The target is acyl carrier protein from Rhizobiaceae.

Target sequence: MTTDTLKTEIIRHIAEYSDANADDITGSSMVDDLGIHSLELAELVMELEEKYDIEIETDSVESWNSLKTVDDIVAAVRAMLTAKAM

Starting nanobody, numbered sequentially like the target: QVQLVESGGGLVQAGGSLRLSCAASGFTISDKWSYWYRQAPGKEREWVAAISGSSGSTRYADSVKGRFTISRDNAKNTVYLQMNSLKPEDTAVYYCNVKTNPSPKSSIQYWGQGTQVTVSA

The two are predicted to dock like this:
Amino acid sequence: MTTDTLKTEIIRHIAEYSDANADDITGSSMVDDLGIHSLELAELVMELEEKYDIEIETDSVESWNSLKTVDDIVAAVRAMLTAKAM
Amino acid sequence: QVQLVESGGGLVQAGGSLRLSCAASGFTISDKWSYWYRQAPGKEREWVAAISGSSGSTRYADSVKGRFTISRDNAKNTVYLQMNSLKPEDTAVYYCNVKTNPSPKSSIQYWGQGTQVTVSA
């Protein structure tokens, strides 16, 4: 199993929006359970867009609702970083 | 010395439009995160729109998506909210909020005093 540097960085950002310690946040953690609701999720997504110079697709109800876990957020960032590198 | 001043509120018929302005003085908004909130009588203040720091990406509450647009004019040090297709449910005091960053743990925030928007049927 490979340590995921991107995931580790993203968890550090998520911890800024939650009372949970970064060490207790995992990929399966639900963002809702961390207290990250619609505004906080929008802020987190926009912060990650700025940090990585990407645009995360959230215009559709389906794409927005797909961001339920930490792993979902990591996957969205990784997908956009892969697309940008092409 | 630091100040946010909202303007552009007023009375408008349903289906109409208004443009709110939030002029900042004493600091530069171009690298700051800007927000519009609103508070209707008897209700809690709710988030409406956000524009990120330097990249200028935008996000909206579901109730206003497709009708409202947040924008920023760095030369005028002003944030705007373009409100189209207004509904009576949009009646509220609208507040401008600017944060140094989105993090609730370390950000410095500034608030305006609000501007009234009233939408009549």

All structures and outcomes here are computed predictions, not measurements.

## Mutant 1: p.Ser54Arg

Binder Ser54, in CDR2, hydrogen-bonds through its backbone to target Glu50. The mutant ranks about level with the starting design, which remains the incumbent. Arginine keeps that bond and adds contact with Glu50, but forms no salt bridge, which may be why its charge brings no benefit.

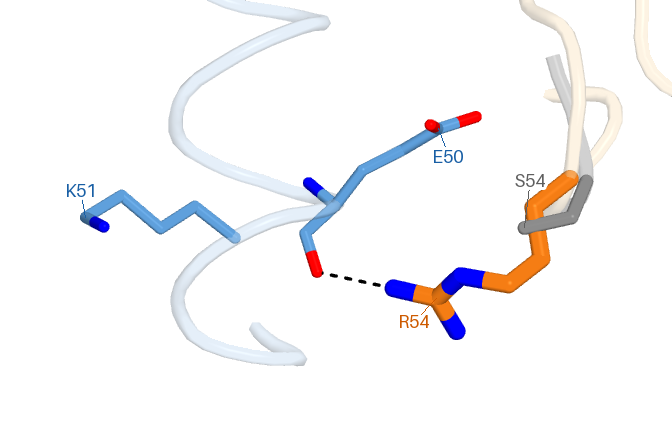
Position 54 in p.Ser54Arg beside target Glu50 and Lys51, with the old side chain gray, the new one orange and target residues blue. Each close-up shows one of several predicted models, with close polar atoms joined by dashes; some don't hold up in repeat predictions, and the text doesn't count them.

## Mutant 2: p.Ser55Arg + p.Ser103Arg

Ser55 in CDR2 hydrogen-bonds to target Glu50, and Ser103 in CDR3 to target Glu16. The pair is predicted to improve binding and becomes the incumbent. Arg55 forms a salt bridge with target Asp53 and bonds to the target's Ile54 backbone. Arg103 lies against target Glu16 and Tyr17 and pairs with Glu47. Long, positive side chains plausibly suit this acidic surface, though their separate contributions are unknown.

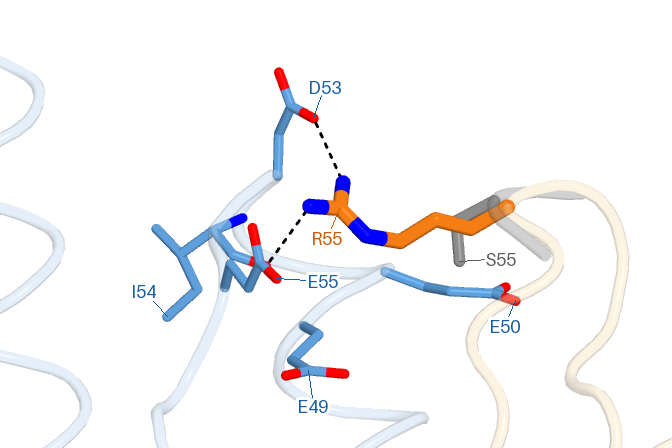
The p.Ser55Arg site with target Glu49, Glu50, Asp53, Ile54 and Glu55.

## Mutant 3: p.Pro102Val

Pro102 in CDR3 rests against target Tyr17, Glu43 and Glu47. With valine, the modelled interaction gets weaker. Contact with Tyr17 disappears, and binder Arg103 no longer packs against Glu47. Proline's ring probably both fits this spot and holds the loop in shape.

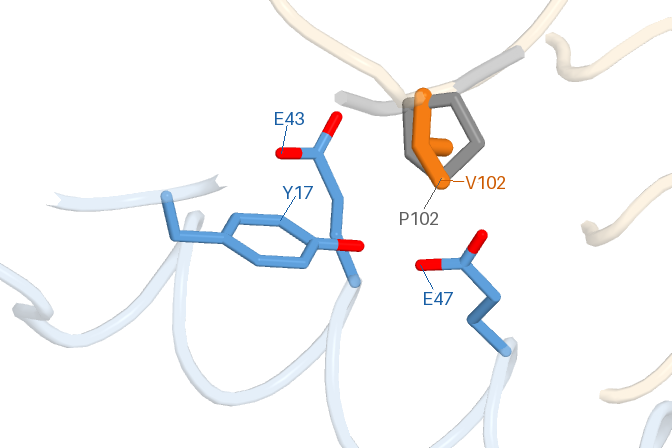
The p.Pro102Val site with target Tyr17, Glu43 and Glu47.

## Mutant 4: p.Trp33Phe + p.Tyr35Phe

In CDR1, Trp33 covers target Met46 and Glu47, while Tyr35 touches target Leu39 and hydrogen-bonds to Glu43. This mutant ranks lower. Both new rings contact Met46, but position 35 loses Leu39 and, lacking a hydroxyl, its bond to Glu43. That loss may matter, although either mutation could be responsible.

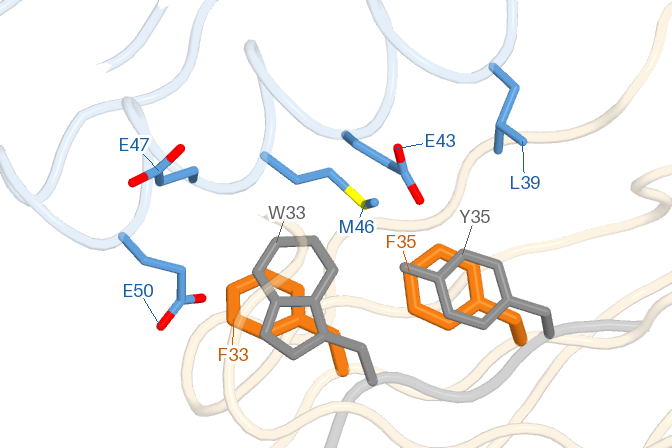
The p.Trp33Phe + p.Tyr35Phe sites with target Leu39, Glu43, Met46, Glu47 and Glu50.

## Mutant 5: p.Thr58Ile + p.Arg103Ser

Binder Thr58 in CDR2 only grazes target Met46, whereas Arg103 contacts target Glu16, Tyr17 and Glu47. The ranking hardly moves, and the incumbent stays. Ile58 remains peripheral, and Ser103 trades the salt bridge for its original bond to Glu16. Arg55 may therefore supply most of the earlier gain, unless isoleucine masks a loss.

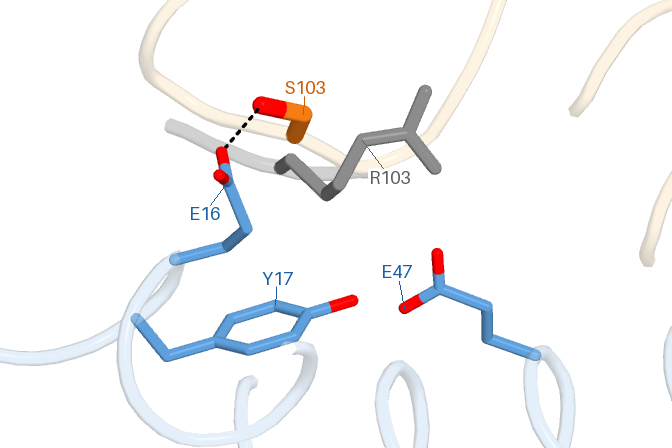
The p.Arg103Ser site with target Glu16, Tyr17 and Glu47.

## Mutant 6: p.Trp33Phe + p.Ser106Asn

Trp33 lies on target Met46 and Glu47; Ser106 in CDR3 has no steady partner. Predicted binding is essentially unchanged, so neither mutation is kept. Phe33 retains Met46 and exchanges Glu47 for Glu50, while Asn106 stays free. The smaller ring seems tolerated, pointing to p.Tyr35Phe as the likelier liability in mutant 4.

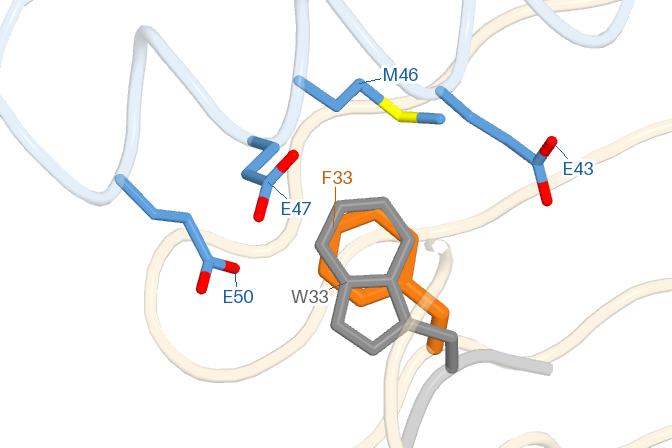
The p.Trp33Phe site with target Glu43, Met46, Glu47 and Glu50.

## Mutant 7: p.Gly53Ser + p.Ser57Trp

In CDR2, the Gly53 backbone bonds to target Glu50, and Ser57 touches target Met46. The mutations are predicted to impair binding. Ser53 keeps the bond and Trp57 spreads across target Met46, Glu49 and Glu55, but binder Arg55 lets go of the target's Ile54 backbone. Added bulk may disturb the loop.

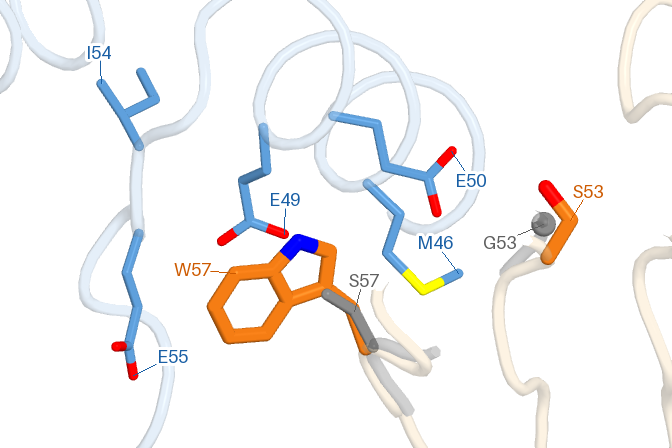
The p.Gly53Ser + p.Ser57Trp sites with target Met46, Glu49, Glu50, Ile54 and Glu55.

## Mutant 8: p.Tyr35Arg

Tyr35 packs against target Leu39 and Glu43, hydrogen-bonding to the latter. Arginine here ranks lower. It gains a salt bridge to Glu43 but abandons Leu39. Even on an acidic target, charge apparently cannot replace a side chain that serves both a hydrophobic and a polar neighbour.

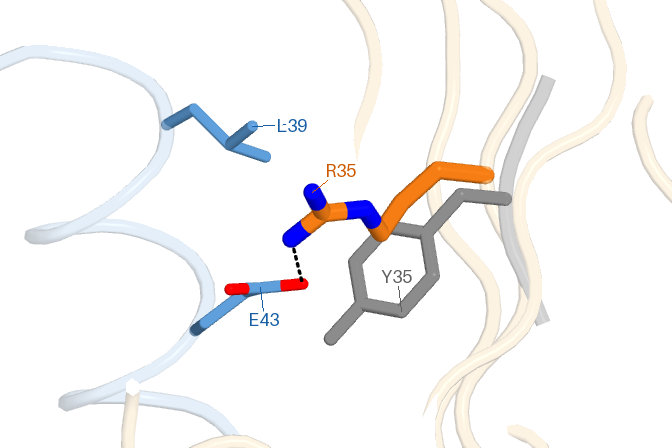
The p.Tyr35Arg site with target Leu39 and Glu43.

## Mutant 9: p.Ala50Gly + p.Ser57Thr

Ala50 in CDR2 brushes target Met46, which Ser57 contacts more closely. The modelled interaction gets much weaker. Neither new residue packs well, and binder Tyr35, Ser52 and Arg59 lose their packing against target Leu39, Met46 and Ala42, respectively. Glycine's flexibility or threonine's branching may unsettle this hydrophobic centre.

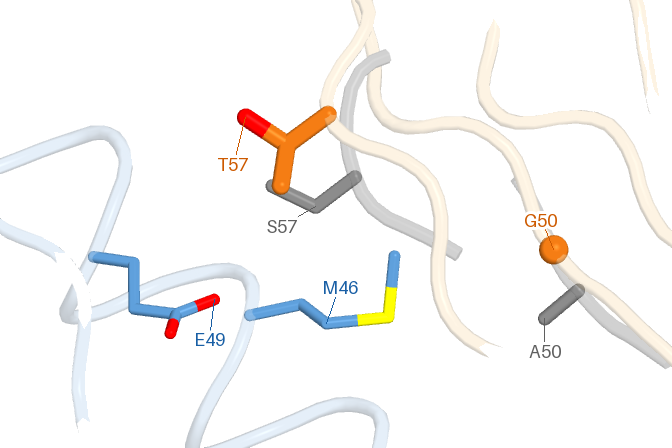
The p.Ala50Gly + p.Ser57Thr sites with target Met46 and Glu49.

## Mutant 10: p.Tyr35Gly + p.Arg103Lys

Tyr35 engages target Leu39 and Glu43, and Arg103 pairs with target Glu47. Together these mutations rank lower. Lys103 preserves arginine's contacts and adds a hydrogen bond to target His13, whereas Gly35 makes no steady contact. The missing tyrosine is the more probable cause.

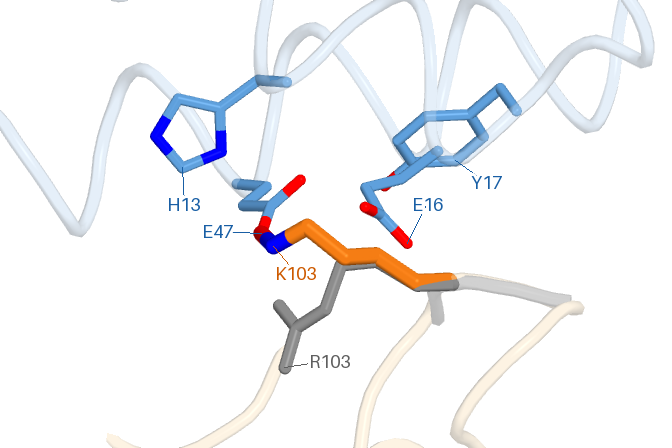
The p.Arg103Lys site with target His13, Glu16, Tyr17 and Glu47.

## Mutant 11: p.Ser54Asn + p.Lys105Arg

Ser54 now barely reaches target Glu50. Lys105 in CDR3 touches target Glu16 and bonds to the backbone at Ala15 and Ser18. The modelled interaction gets stronger, making this mutant the incumbent. The Asn54 backbone bonds to Glu50, while Arg105 adds a bond to the Glu16 backbone and a salt bridge with target Asp19. Arginine's several hydrogen-bond donors likely suit the carbonyls at this helix end, though Asn54 may share the credit.

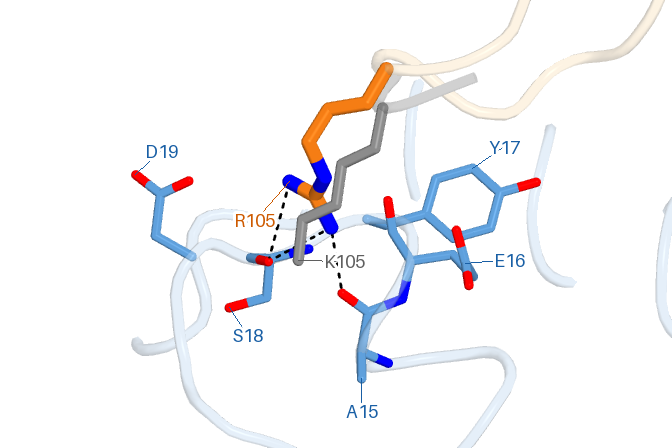
The p.Lys105Arg site with target Ala15, Glu16, Tyr17, Ser18 and Asp19.

## Mutant 12: p.Arg55Lys

Arg55 lies along target Glu49 and Glu50, now pairs with both Asp53 and Glu55, and bonds to the Ile54 backbone. Lysine ranks about the same, so arginine stays. Lys55 loses Glu55 and Ile54 but keeps the packing and the Asp53 salt bridge, suggesting that reach and positive charge are what count.

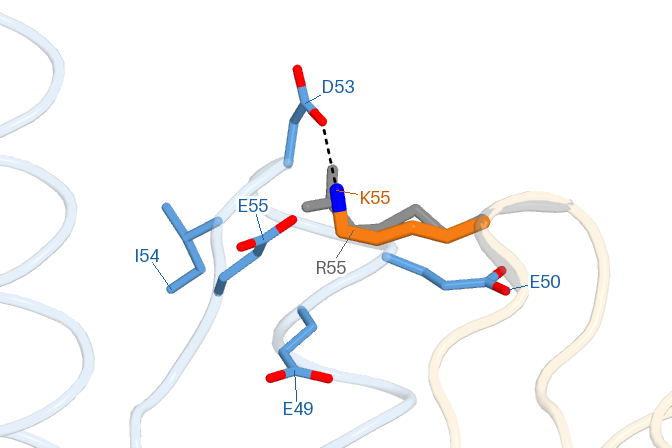
The p.Arg55Lys site with target Glu49, Glu50, Asp53, Ile54 and Glu55.

## Mutant 13: p.Ser57Ile + p.Lys99Leu

Ser57 touches target Met46 and hydrogen-bonds to Glu49; Lys99 in CDR3 forms a salt bridge with target Glu43. The mutant ranks far lower. Leu99 finds no partner, and Ile57 leaves Met46 to lie against Glu49 and Glu50. Both mutations remove a polar partner from a glutamate, and either could be costly.

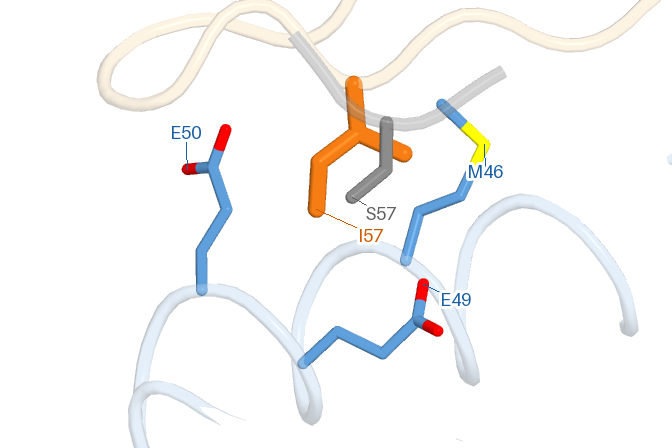
The p.Ser57Ile site with target Met46, Glu49 and Glu50.

## Mutant 14: p.Thr58Met + p.Pro102Ile

Binder Thr58 skims target Met46, while Pro102 sits among target Tyr17, Glu43 and Glu47. This combination is predicted to impair binding severely. Met58 has no steady contact, Ile102 retains only Glu47, and binder Arg103 and Arg105 lose some contacts. As with valine, removing proline probably shifts CDR3, although Met58 may contribute.

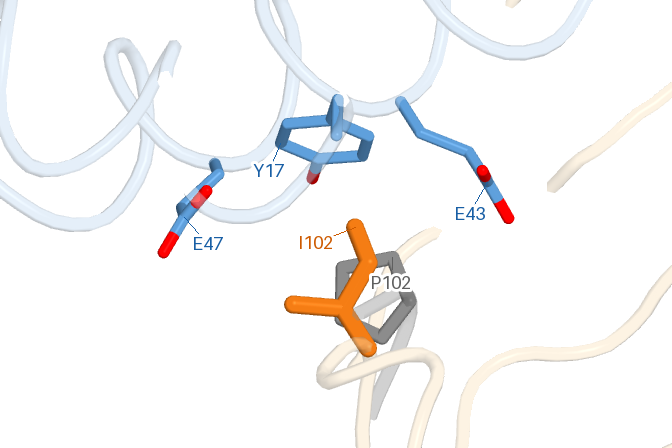
The p.Pro102Ile site with target Tyr17, Glu43 and Glu47.

## Mutant 15: p.Gly53Val + p.Pro102Met

Gly53 bonds through its backbone to target Glu50, and Pro102 touches target Tyr17, Glu43 and Glu47. A much weaker modelled interaction results. Val53 keeps its bond. Met102 retains Tyr17 and Glu43 but loses Glu47, and binder Arg103 switches its salt bridge from Glu47 to Glu16. Hydrophobicity alone seems a poor substitute for proline's shape, though valine may also strain CDR2.

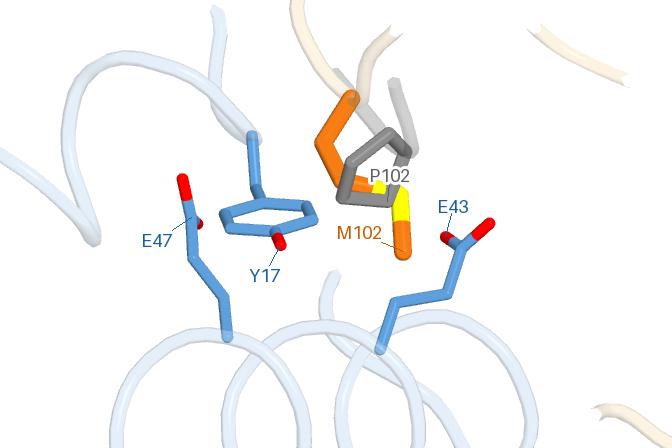
The p.Pro102Met site with target Tyr17, Glu43 and Glu47.

## Mutant 16: p.Asn54Asp + p.Arg59Tyr

Asn54 bonds to target Glu50. Arg59 in CDR2 packs on target Ala42 and Met46, pairs with Glu49, and hydrogen-bonds to the target's Thr58 and Ile56 backbone. The mutant ranks lower. Tyr59 keeps only the packing, and Asp54 puts a negative charge beside Glu50. Lost polar contacts and repulsion are both plausible causes.

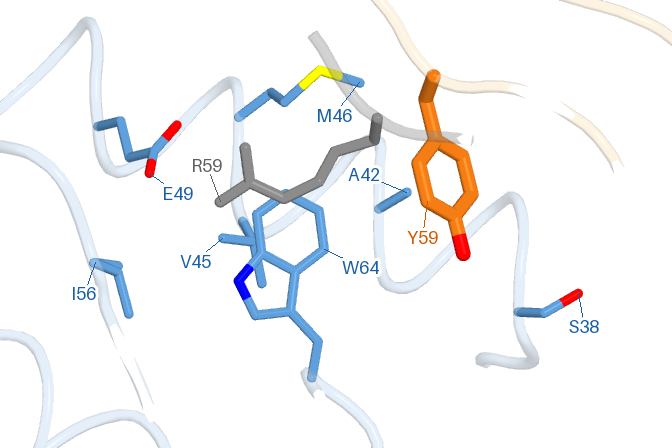
The p.Arg59Tyr site with target residues including Ala42, Met46, Glu49 and Ile56.

## Mutant 17: p.Ala50Pro

Ala50 makes only glancing contact with target Met46. Proline is predicted to improve binding, and this mutant becomes the incumbent. Pro50 packs against Met46, and binder Trp47 gains a hydrogen bond to target Ser38, although a few nearby contacts lapse. The compact ring probably fills space beside the methionine and may stiffen the base of CDR2.

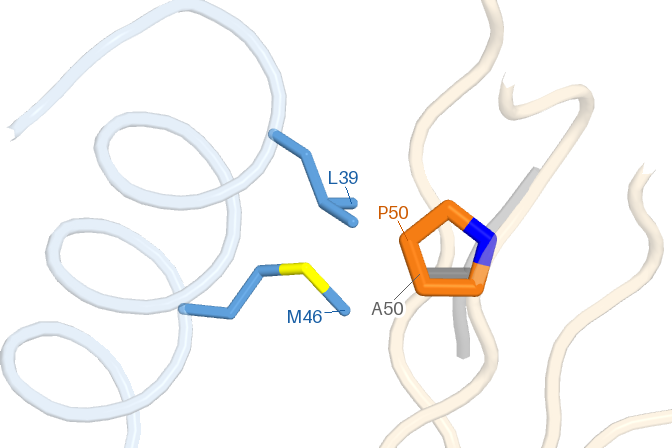
The p.Ala50Pro site with target Leu39 and Met46.

## Mutant 18: p.Ser52Arg + p.Asn54Lys

Ser52 in CDR2 now just brushes target Met46, and Asn54 hydrogen-bonds to target Glu50. This mutant ranks far below the incumbent. Arg52 pairs with Glu50, but Lys54 has no steady partner, and binder Arg55 loses its packing on Glu50 and its bonds to target Asp53 and Ile54. Three closely spaced positive side chains may crowd or repel one another.

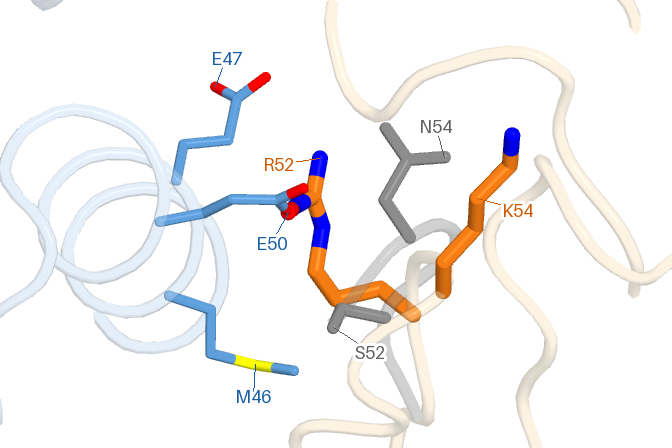
The p.Ser52Arg + p.Asn54Lys sites with target Met46, Glu47 and Glu50.

## The resulting design

Mutant 17 is the best overall, carrying p.Ala50Pro + p.Ser54Asn + p.Ser55Arg + p.Ser103Arg + p.Lys105Arg. It ranks far higher than the starting design, and its interface is predicted with moderate confidence.

Final sequence: QVQLVESGGGLVQAGGSLRLSCAASGFTISDKWSYWYRQAPGKEREWVAPISGNRGSTRYADSVKGRFTISRDNAKNTVYLQMNSLKPEDTAVYYCNVKTNPRPRSSIQYWGQGTQVTVSA

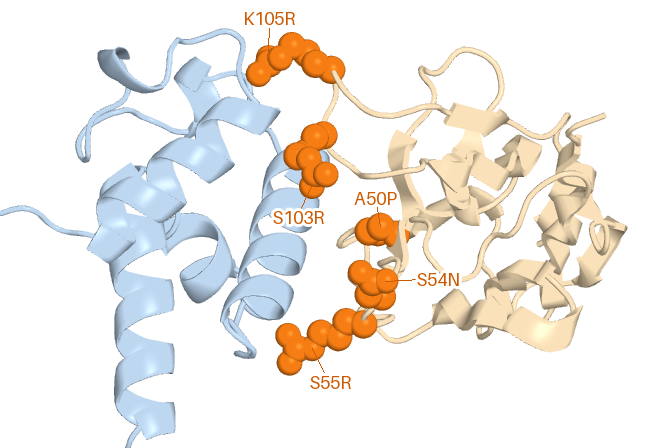
The final complex, with the target pale blue, the binder pale orange and side chains that differ from the start as orange spheres.

## What the predictions favor

The predictions favor close packing over the target's Leu39, Ala42 and Met46. The binder supplies it with an aromatic ring at 33, tyrosine at 35, proline at 50, and framework Tyr37 and Trp47. Tyr35 also bonds to target Glu43, while Pro102 fits against that glutamate, Tyr17 and Glu47.

Around this centre, they favor positive side chains that reach specific target acids: arginine or lysine at 55 for Asp53, Arg59 for Glu49, Lys99 for Glu43, and Arg105 for Asp19 and the nearby backbone. The support for 59, 99 and 105 comes only from paired mutations, and Arg103 appears dispensable.

The main things to avoid are replacing Tyr35 or Pro102 and, less certainly, enlarging Gly53 or Ser57, shrinking position 50, or placing an acid at 54. Extra positive charge is not favored when it costs packing or displaces an established salt bridge.